Scientist: The target is a DUF1330 domain-containing protein from Pseudomonadota: MTQPAASSHAVIVMYDAPAELDAWMHGDHYREVLATPGVTGVRRYEVLDGPQACRKYLAVIETDDLDATLAWRDSEAGARSQQDANQRGVANRLGLTCRRIY

The starting minibinder is: QKKFDPADLNVDGIKKFLEDFQEANKDKILSEPSEVMKQLRKDQKEVWGQLNQADRSKFFNLLFGNPEPAAILKEIVDAIVDAAEAQ

Folding the sequences together gives this model.
């Protein structure tokens, strides 16, 4: 078993979504995310505990080329992907752009 | 396999890029899906890594936003992920 090298950066997105989106999210949507520039992995977590008003979900999008990943996100294609997620019910996004320091 | 020519930064050129990738890797997808996924990322990076910002944005919009190339890309990624999950 081979563990891939740790990515240099992550884009972290916290958000709310109805559970009905799980099949789409884990299927077509995350396959699209895996195909985007720089991305080396995606993981999704259900938040079990946190401060009041905490979002229900957290996704970690790992990337070795943050600039390319952000350029895609800011392109028309990225905007359409986000709009599609919004129309399906993704809401209350909080996004973080992170550099790995360990 | 011939590298992407910047003069082909259009729908037909992106379709050919994806179709050439699909043909070159069709025998490996079932047996080595992780390696095929790495190759897809590498081949894409070899294209967009040499483009300036405007052309890189056009490349992303063609690859992900235009229905014809996007459908081919989805087919490739679905095959890779399905094979990896079957293992």
């Amino acid at each position: 078993m081979t563990q891939p090298a740790a990515s240099s950066h992550a884009v972290i997105v916290m958000y709310d979504a109805p559970a009905e989106l799980d099949a789409w999210m884990h299927g077509d949507h995350y396959r699209e995310v895996l195909a985007t520039p720089g991305v080396t992995g995606v993981r999704r977590y259900e938040v079990l505990d946190g401060p009041q008003a905490c979002r229900k979900y957290l996704a970690v999008i790992e990337t070795d080329d943050l600039d390319a990943t952000l350029a895609w996100r800011d392109s028309e294609a990225g905007a359409r992907s986000q709009q599609d997620a919004n129309q399906r019910g993704v809401a209350n996004r909080l996004g973080l752009t992170c550099r790995r320091i360990y | 396999q011939k590298k992407f020519d910047p003069a082909d930064l259009n729908v037909d050129g992106i379709k050919k890029f994806l179709e050439d990738f699909q043909e070159a890797n069709k025998d490996k997808i079932l047996s080595e899906p992780s390696e095929v996924m790495k190759q897809l990322r590498k081949d894409q990076k070899e294209v967009w890594g040499q483009l300036n910002q405007a052309d890189r944005s056009k490349f992303f919009n063609l690859l992900f936003g235009n229905p014809e190339p996007a459908a081919i890309l989805k087919e490739i990624v679905d095959a890779i992920v399905d094979a990896a999950e079957a293992q």

Colleague: All structures and outcomes here are model predictions, so experiments might show different effects on binding.

Scientist: What does F60W+K74E do to the binder?

Colleague: The calculation strongly disfavors it. Binder F60, on helix 3, rests against target P37, A71 and W72, while K74, on helix 4, forms a salt bridge with target D28. The variant has no reliable placement. Extra bulk or repulsion between acids could be responsible.

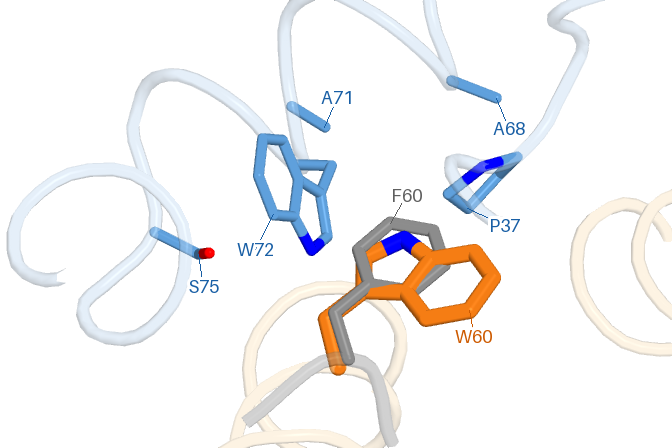
F60W beside target P37, A71 and W72, with the old side chain gray, the new one orange and target residues blue. Dashes in these pictures mark polar contacts in a single prediction; a bond that most other predictions lack is treated as absent in the text.

Scientist: And F64V+G65W, on helix 3?

Colleague: The modelled interaction gets much weaker, and the pose becomes uncertain. Binder F64 covers target A35, T36, P37 and W72, while G65 only grazes target A77 and R80. Valine may cover too little, or tryptophan may crowd its neighbors.

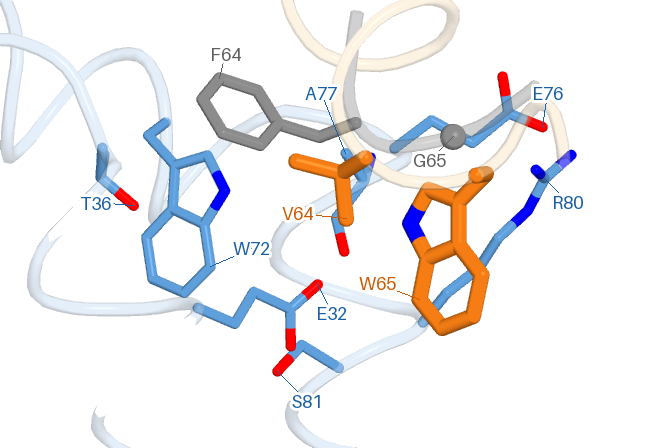
F64V+G65W near target T36, W72, A77 and R80.

Scientist: How about R41V+N61R?

Colleague: It is predicted to be very harmful. Binder R41, on helix 2, hydrogen-bonds to the backbone of target V39, and N61, on helix 3, to that of target E76 and A77. Valine's side chain cannot make such bonds, and arginine is far longer than asparagine. With no dependable pose, either could be at fault.

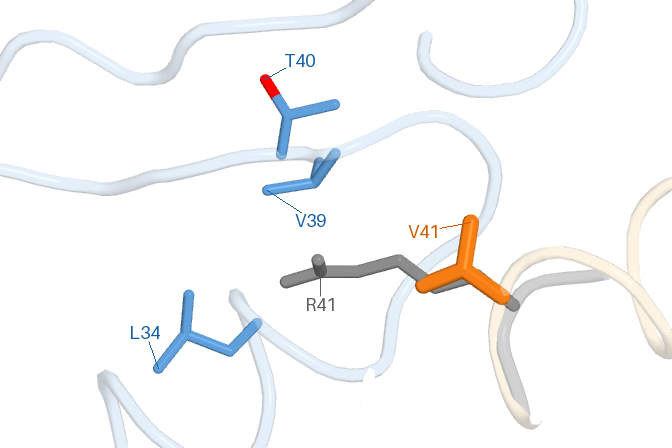
R41V, overlaid on the earlier pose, near target L34, V39 and T40.

Scientist: What about N61G alone?

Colleague: The predicted effect is negative, and the binder's placement is unclear. Glycine removes the amide that bonds to the target backbone and also loosens helices, so either loss may matter.

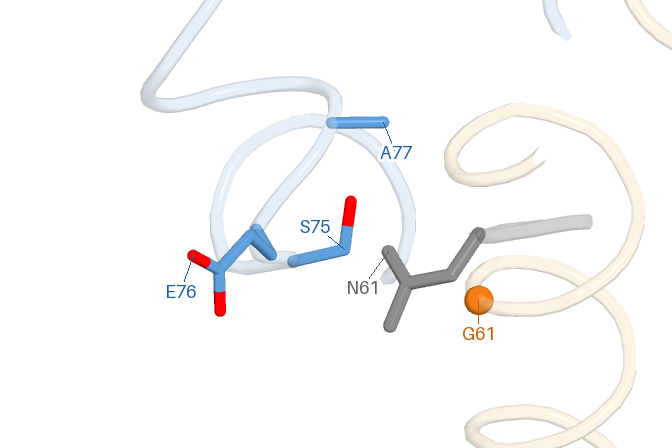
N61G beside target S75, E76 and A77.

Scientist: How does F60M fare?

Colleague: It is predicted to be harmless, without a gain. Methionine still meets target P37, A71 and W72, suggesting that a ring is optional, although binder W48 and N61 lose some contact. The starting sequence remains the best design so far.

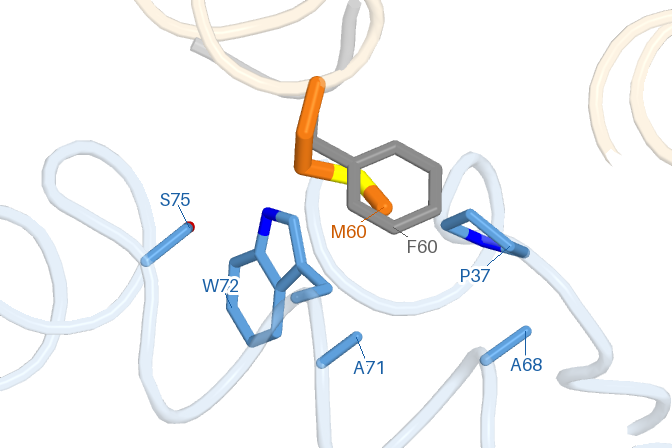
F60M against target P37, A71 and W72.

Scientist: And D12E+N52S?

Colleague: The modelled interaction is essentially unchanged, so neither swap is kept. Binder position 12 lies on helix 1 and 52 in a loop, and neither consistently touches the target, before or after.

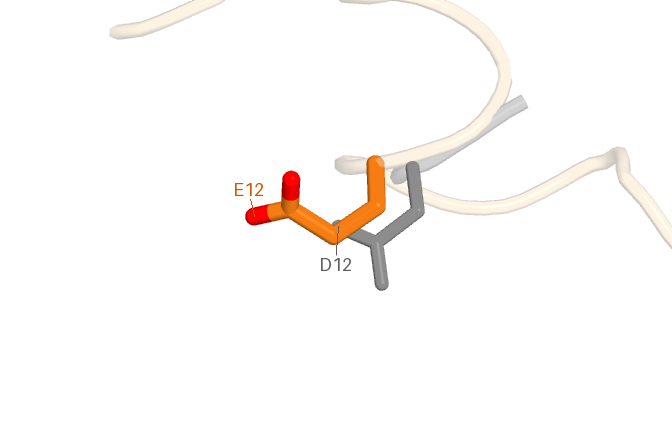
D12E, with no target residue close enough to draw.

Scientist: What happens with R41Y+L73V?

Colleague: This variant is heavily disfavored by the calculation, which finds no convincing pose. A rigid tyrosine may not reproduce R41's bond to the target backbone. On helix 4, binder L73 leans on target A35, which the shorter valine might not reach. Their effects can't be separated.

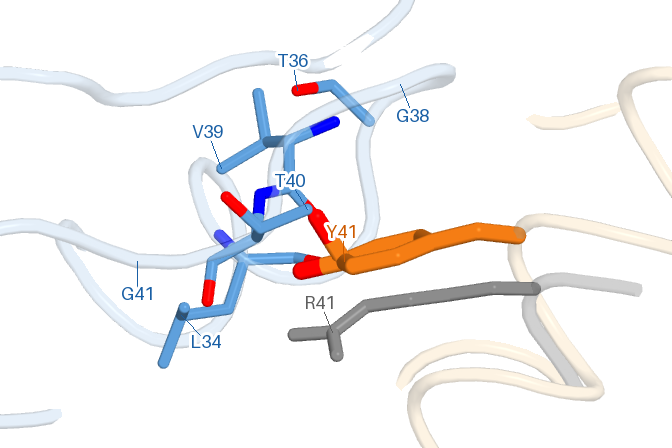
R41Y near target L34, T36, V39 and T40.

Scientist: And R41K+Q44Y, on helix 2?

Colleague: The modelled interaction gets stronger, making this the best design so far. Binder K41 keeps arginine's hydrogen bond to the backbone of target V39 and adds bonds to that of L34 and T36. Where Q44 only brushed target A35, Y44 bonds to its backbone and lies against T36 and P37. Carbonyls at the end of a target helix often lack partners, which may explain why these donors suit the site. The credit belongs to the pair.

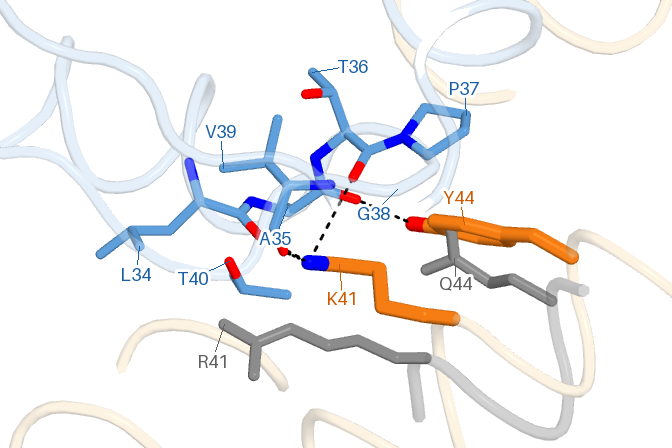
R41K+Q44Y beside target L34, A35, T36, P37 and V39.

Scientist: Building on that, what does F64W do?

Colleague: The predicted effect is neutral, and F64 stays. Tryptophan keeps target T36, P37 and W72 but trades A35 for A77, while binder K41 and N61 lose some contact. Gains and losses may cancel.

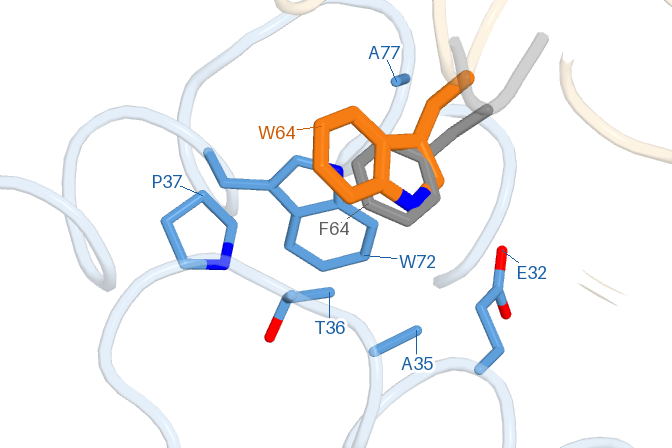
F64W among target A35, T36, P37, W72 and A77.

Scientist: What about F60L?

Colleague: The calculation strongly favors it, and it joins the best design so far. Leucine retains target P37, A71 and W72 and gives up S75, while binder K41 and N61 lose some contact. The contacts don't explain the gain. Perhaps a compact, branched side chain fits better than a ring or a flexible methionine.

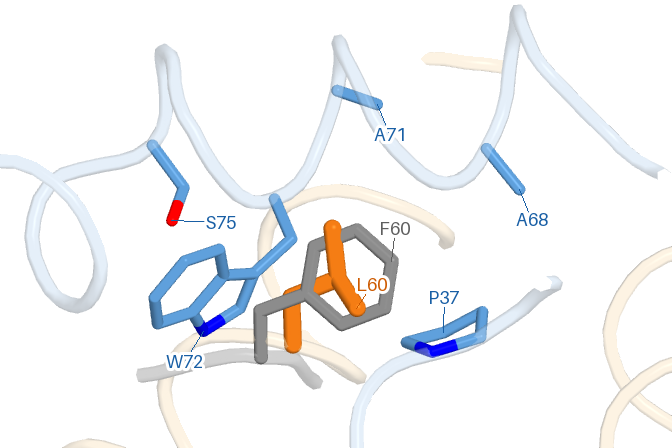
F60L beside target P37, A71, W72 and S75.

Scientist: And K74L+V77G, on helix 4?

Colleague: The predicted effect is strongly negative, with the docking left in doubt. Leucine cannot keep the salt bridge to target D28, and glycine removes the binder side chain that rests on target R31 and A35. Either loss could matter.

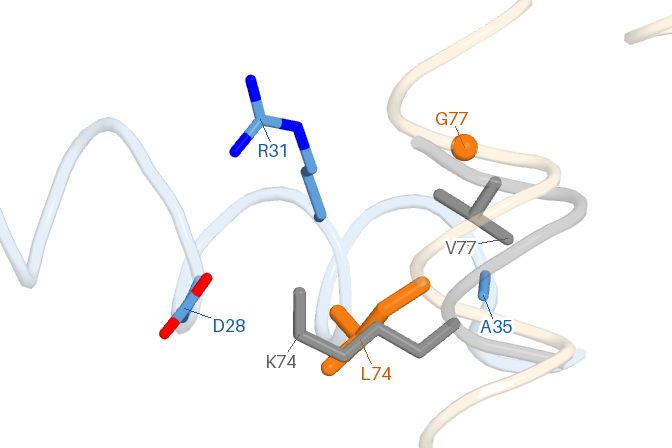
K74L+V77G facing target D28, R31 and A35.

Scientist: How does W48F do?

Colleague: It is predicted to be helpful and is carried into the best design so far. On helix 2, binder W48 touches target A68 and A71, whereas phenylalanine touches only A68. Binder F64 also loses target P37. The smaller ring may settle more easily, but the contacts give no clear reason.

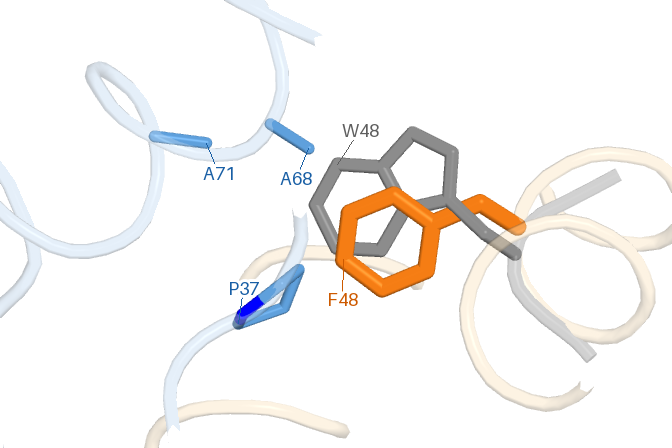
W48F near target P37, A68 and A71.

Scientist: And G65V?

Colleague: The calculation is indifferent, so G65 stays. Glycine only skims target R80, while valine sits against both A77 and R80, and binder N61 shifts its bond from the backbone of target E76 to the side chain. Added contact at this edge seems to bring little.

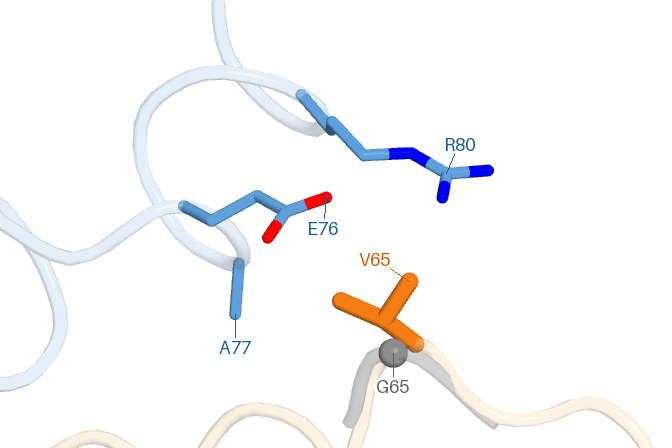
G65V next to target E76, A77 and R80.

Scientist: What comes of K41I+F64L?

Colleague: The modelled interaction weakens sharply, and no trustworthy pose emerges. Isoleucine cannot make K41's hydrogen bonds to the target backbone, and leucine replaces a ring now spanning target E32, A35, T36 and W72. Both are plausible causes.

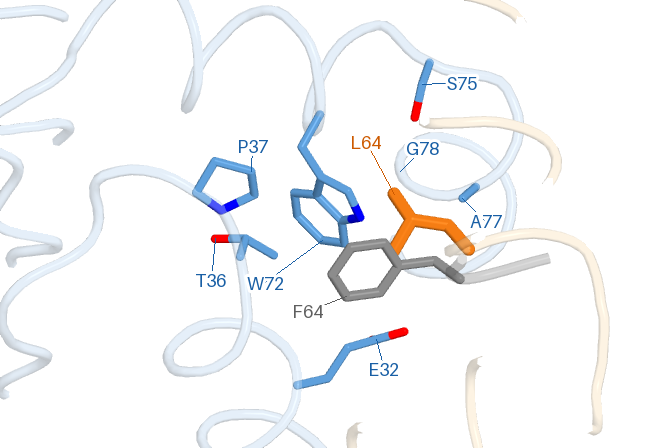
F64L, overlaid on the earlier pose, near target E32, T36, P37 and W72.

Scientist: And F64Q alone?

Colleague: That is disfavored by the calculation. Glutamine hydrogen-bonds to target W72 and the backbone of E32 and still touches T36, but loses A35. Binder L63 newly reaches target P37. Since phenylalanine and tryptophan fare alike here, broad nonpolar cover probably matters more than added hydrogen bonds.

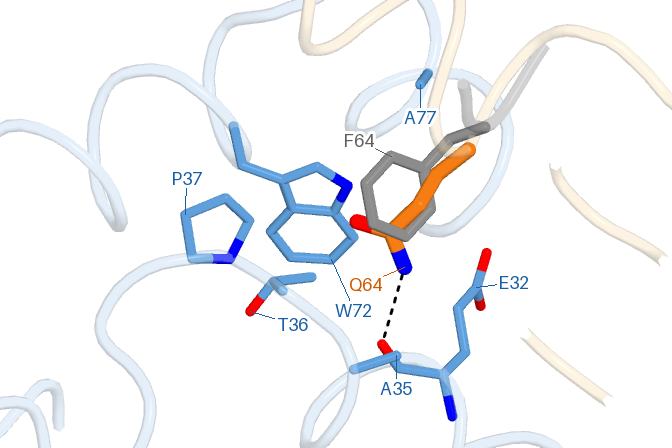
F64Q among target E32, A35, T36 and W72.

Scientist: How about L73E+V77I?

Colleague: It is predicted to do great harm, and the complex is poorly defined. Both binder residues lie against target A35, and V77 also meets target R31. A charge beside alanine's methyl group could be costly, as could isoleucine's extra bulk.

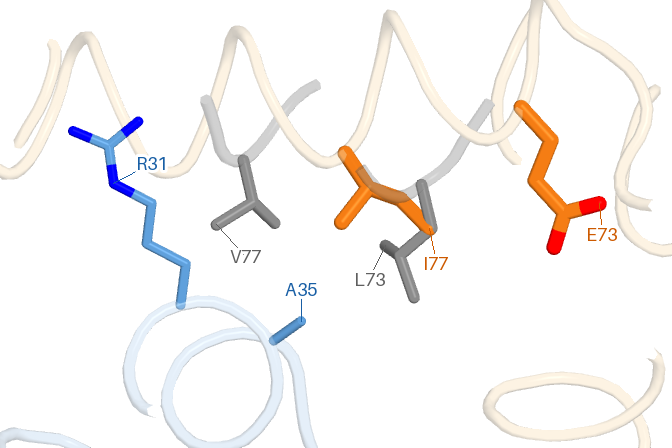
L73E+V77I, overlaid on the earlier pose, near target R31 and A35.

Scientist: And V77D?

Colleague: The modelled interaction gets far weaker, with no credible placement. Aspartate might seem a partner for target R31, but binder V77 makes nonpolar contact with it and with target A35. Burying a charge there is probably costly, and binder D78, D82 and E85 already pair with that arginine.

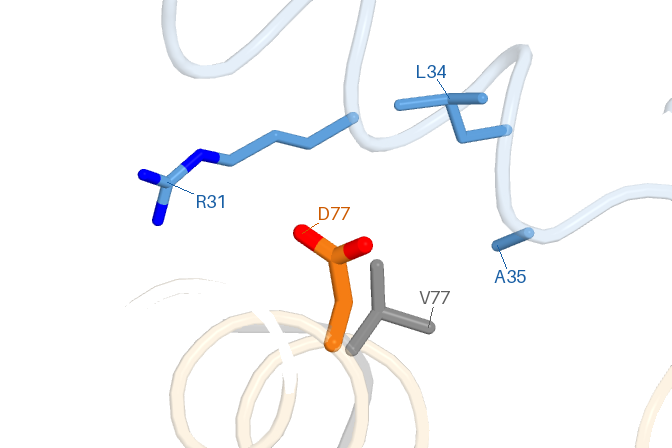
V77D, overlaid on the earlier pose, near target R31, L34 and A35.

Scientist: What does L60W do?

Colleague: Its predicted effect is very negative. Tryptophan keeps target P37 and W72 but loses A71, and binder F64 loses target A35. Given the results for leucine, methionine and phenylalanine, it is probably too large for this spot.

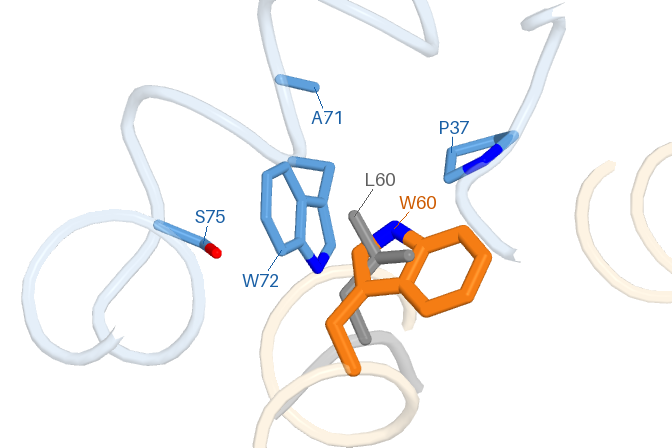
L60W against target P37, A71, W72 and S75.

Scientist: Which design comes out best overall?

Colleague: The one carrying R41K+Q44Y+W48F+F60L, which the calculation strongly favors over the start and places confidently on the target: QKKFDPADLNVDGIKKFLEDFQEANKDKILSEPSEVMKQLKKDYKEVFGQLNQADRSKFLNLLFGNPEPAAILKEIVDAIVDAAEAQ

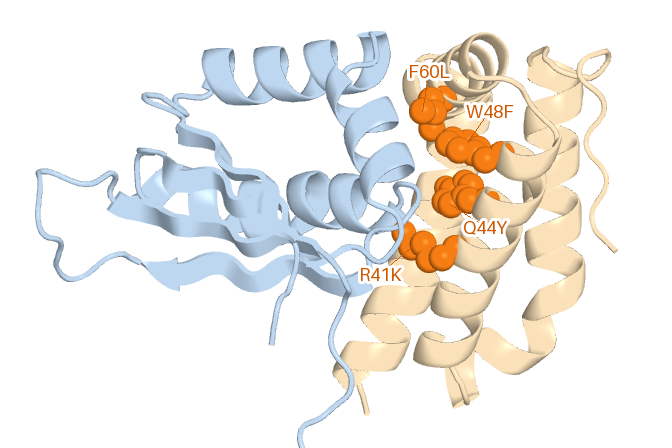
The final complex, with the target pale blue, the binder pale orange and side chains that differ from the start as orange spheres.

Scientist: So what does this target want from a binder?

Colleague: The predictions favor hydrogen-bond donors facing the target backbone: binder K41 and Y44 along target L34 to V39, and N61 at target E76 and A77. They favor nonpolar side chains of the right size, with leucine at binder 60 against target P37, A71 and W72, an aromatic ring at 64 over target T36 and W72, and phenylalanine at 48 on target A68.

On helix 4, the favored design keeps L73 and V77 against target A35, K74 opposite target D28, and D78, D82 and E85 around target R31, though swaps at those acids are untested.

The predictions argue against tryptophan at binder 60, glycine at 61, glutamine at 64 and aspartate at 77. Valine, isoleucine or tyrosine at 41 and losing K74 also look risky, but those swaps appear only in pairs.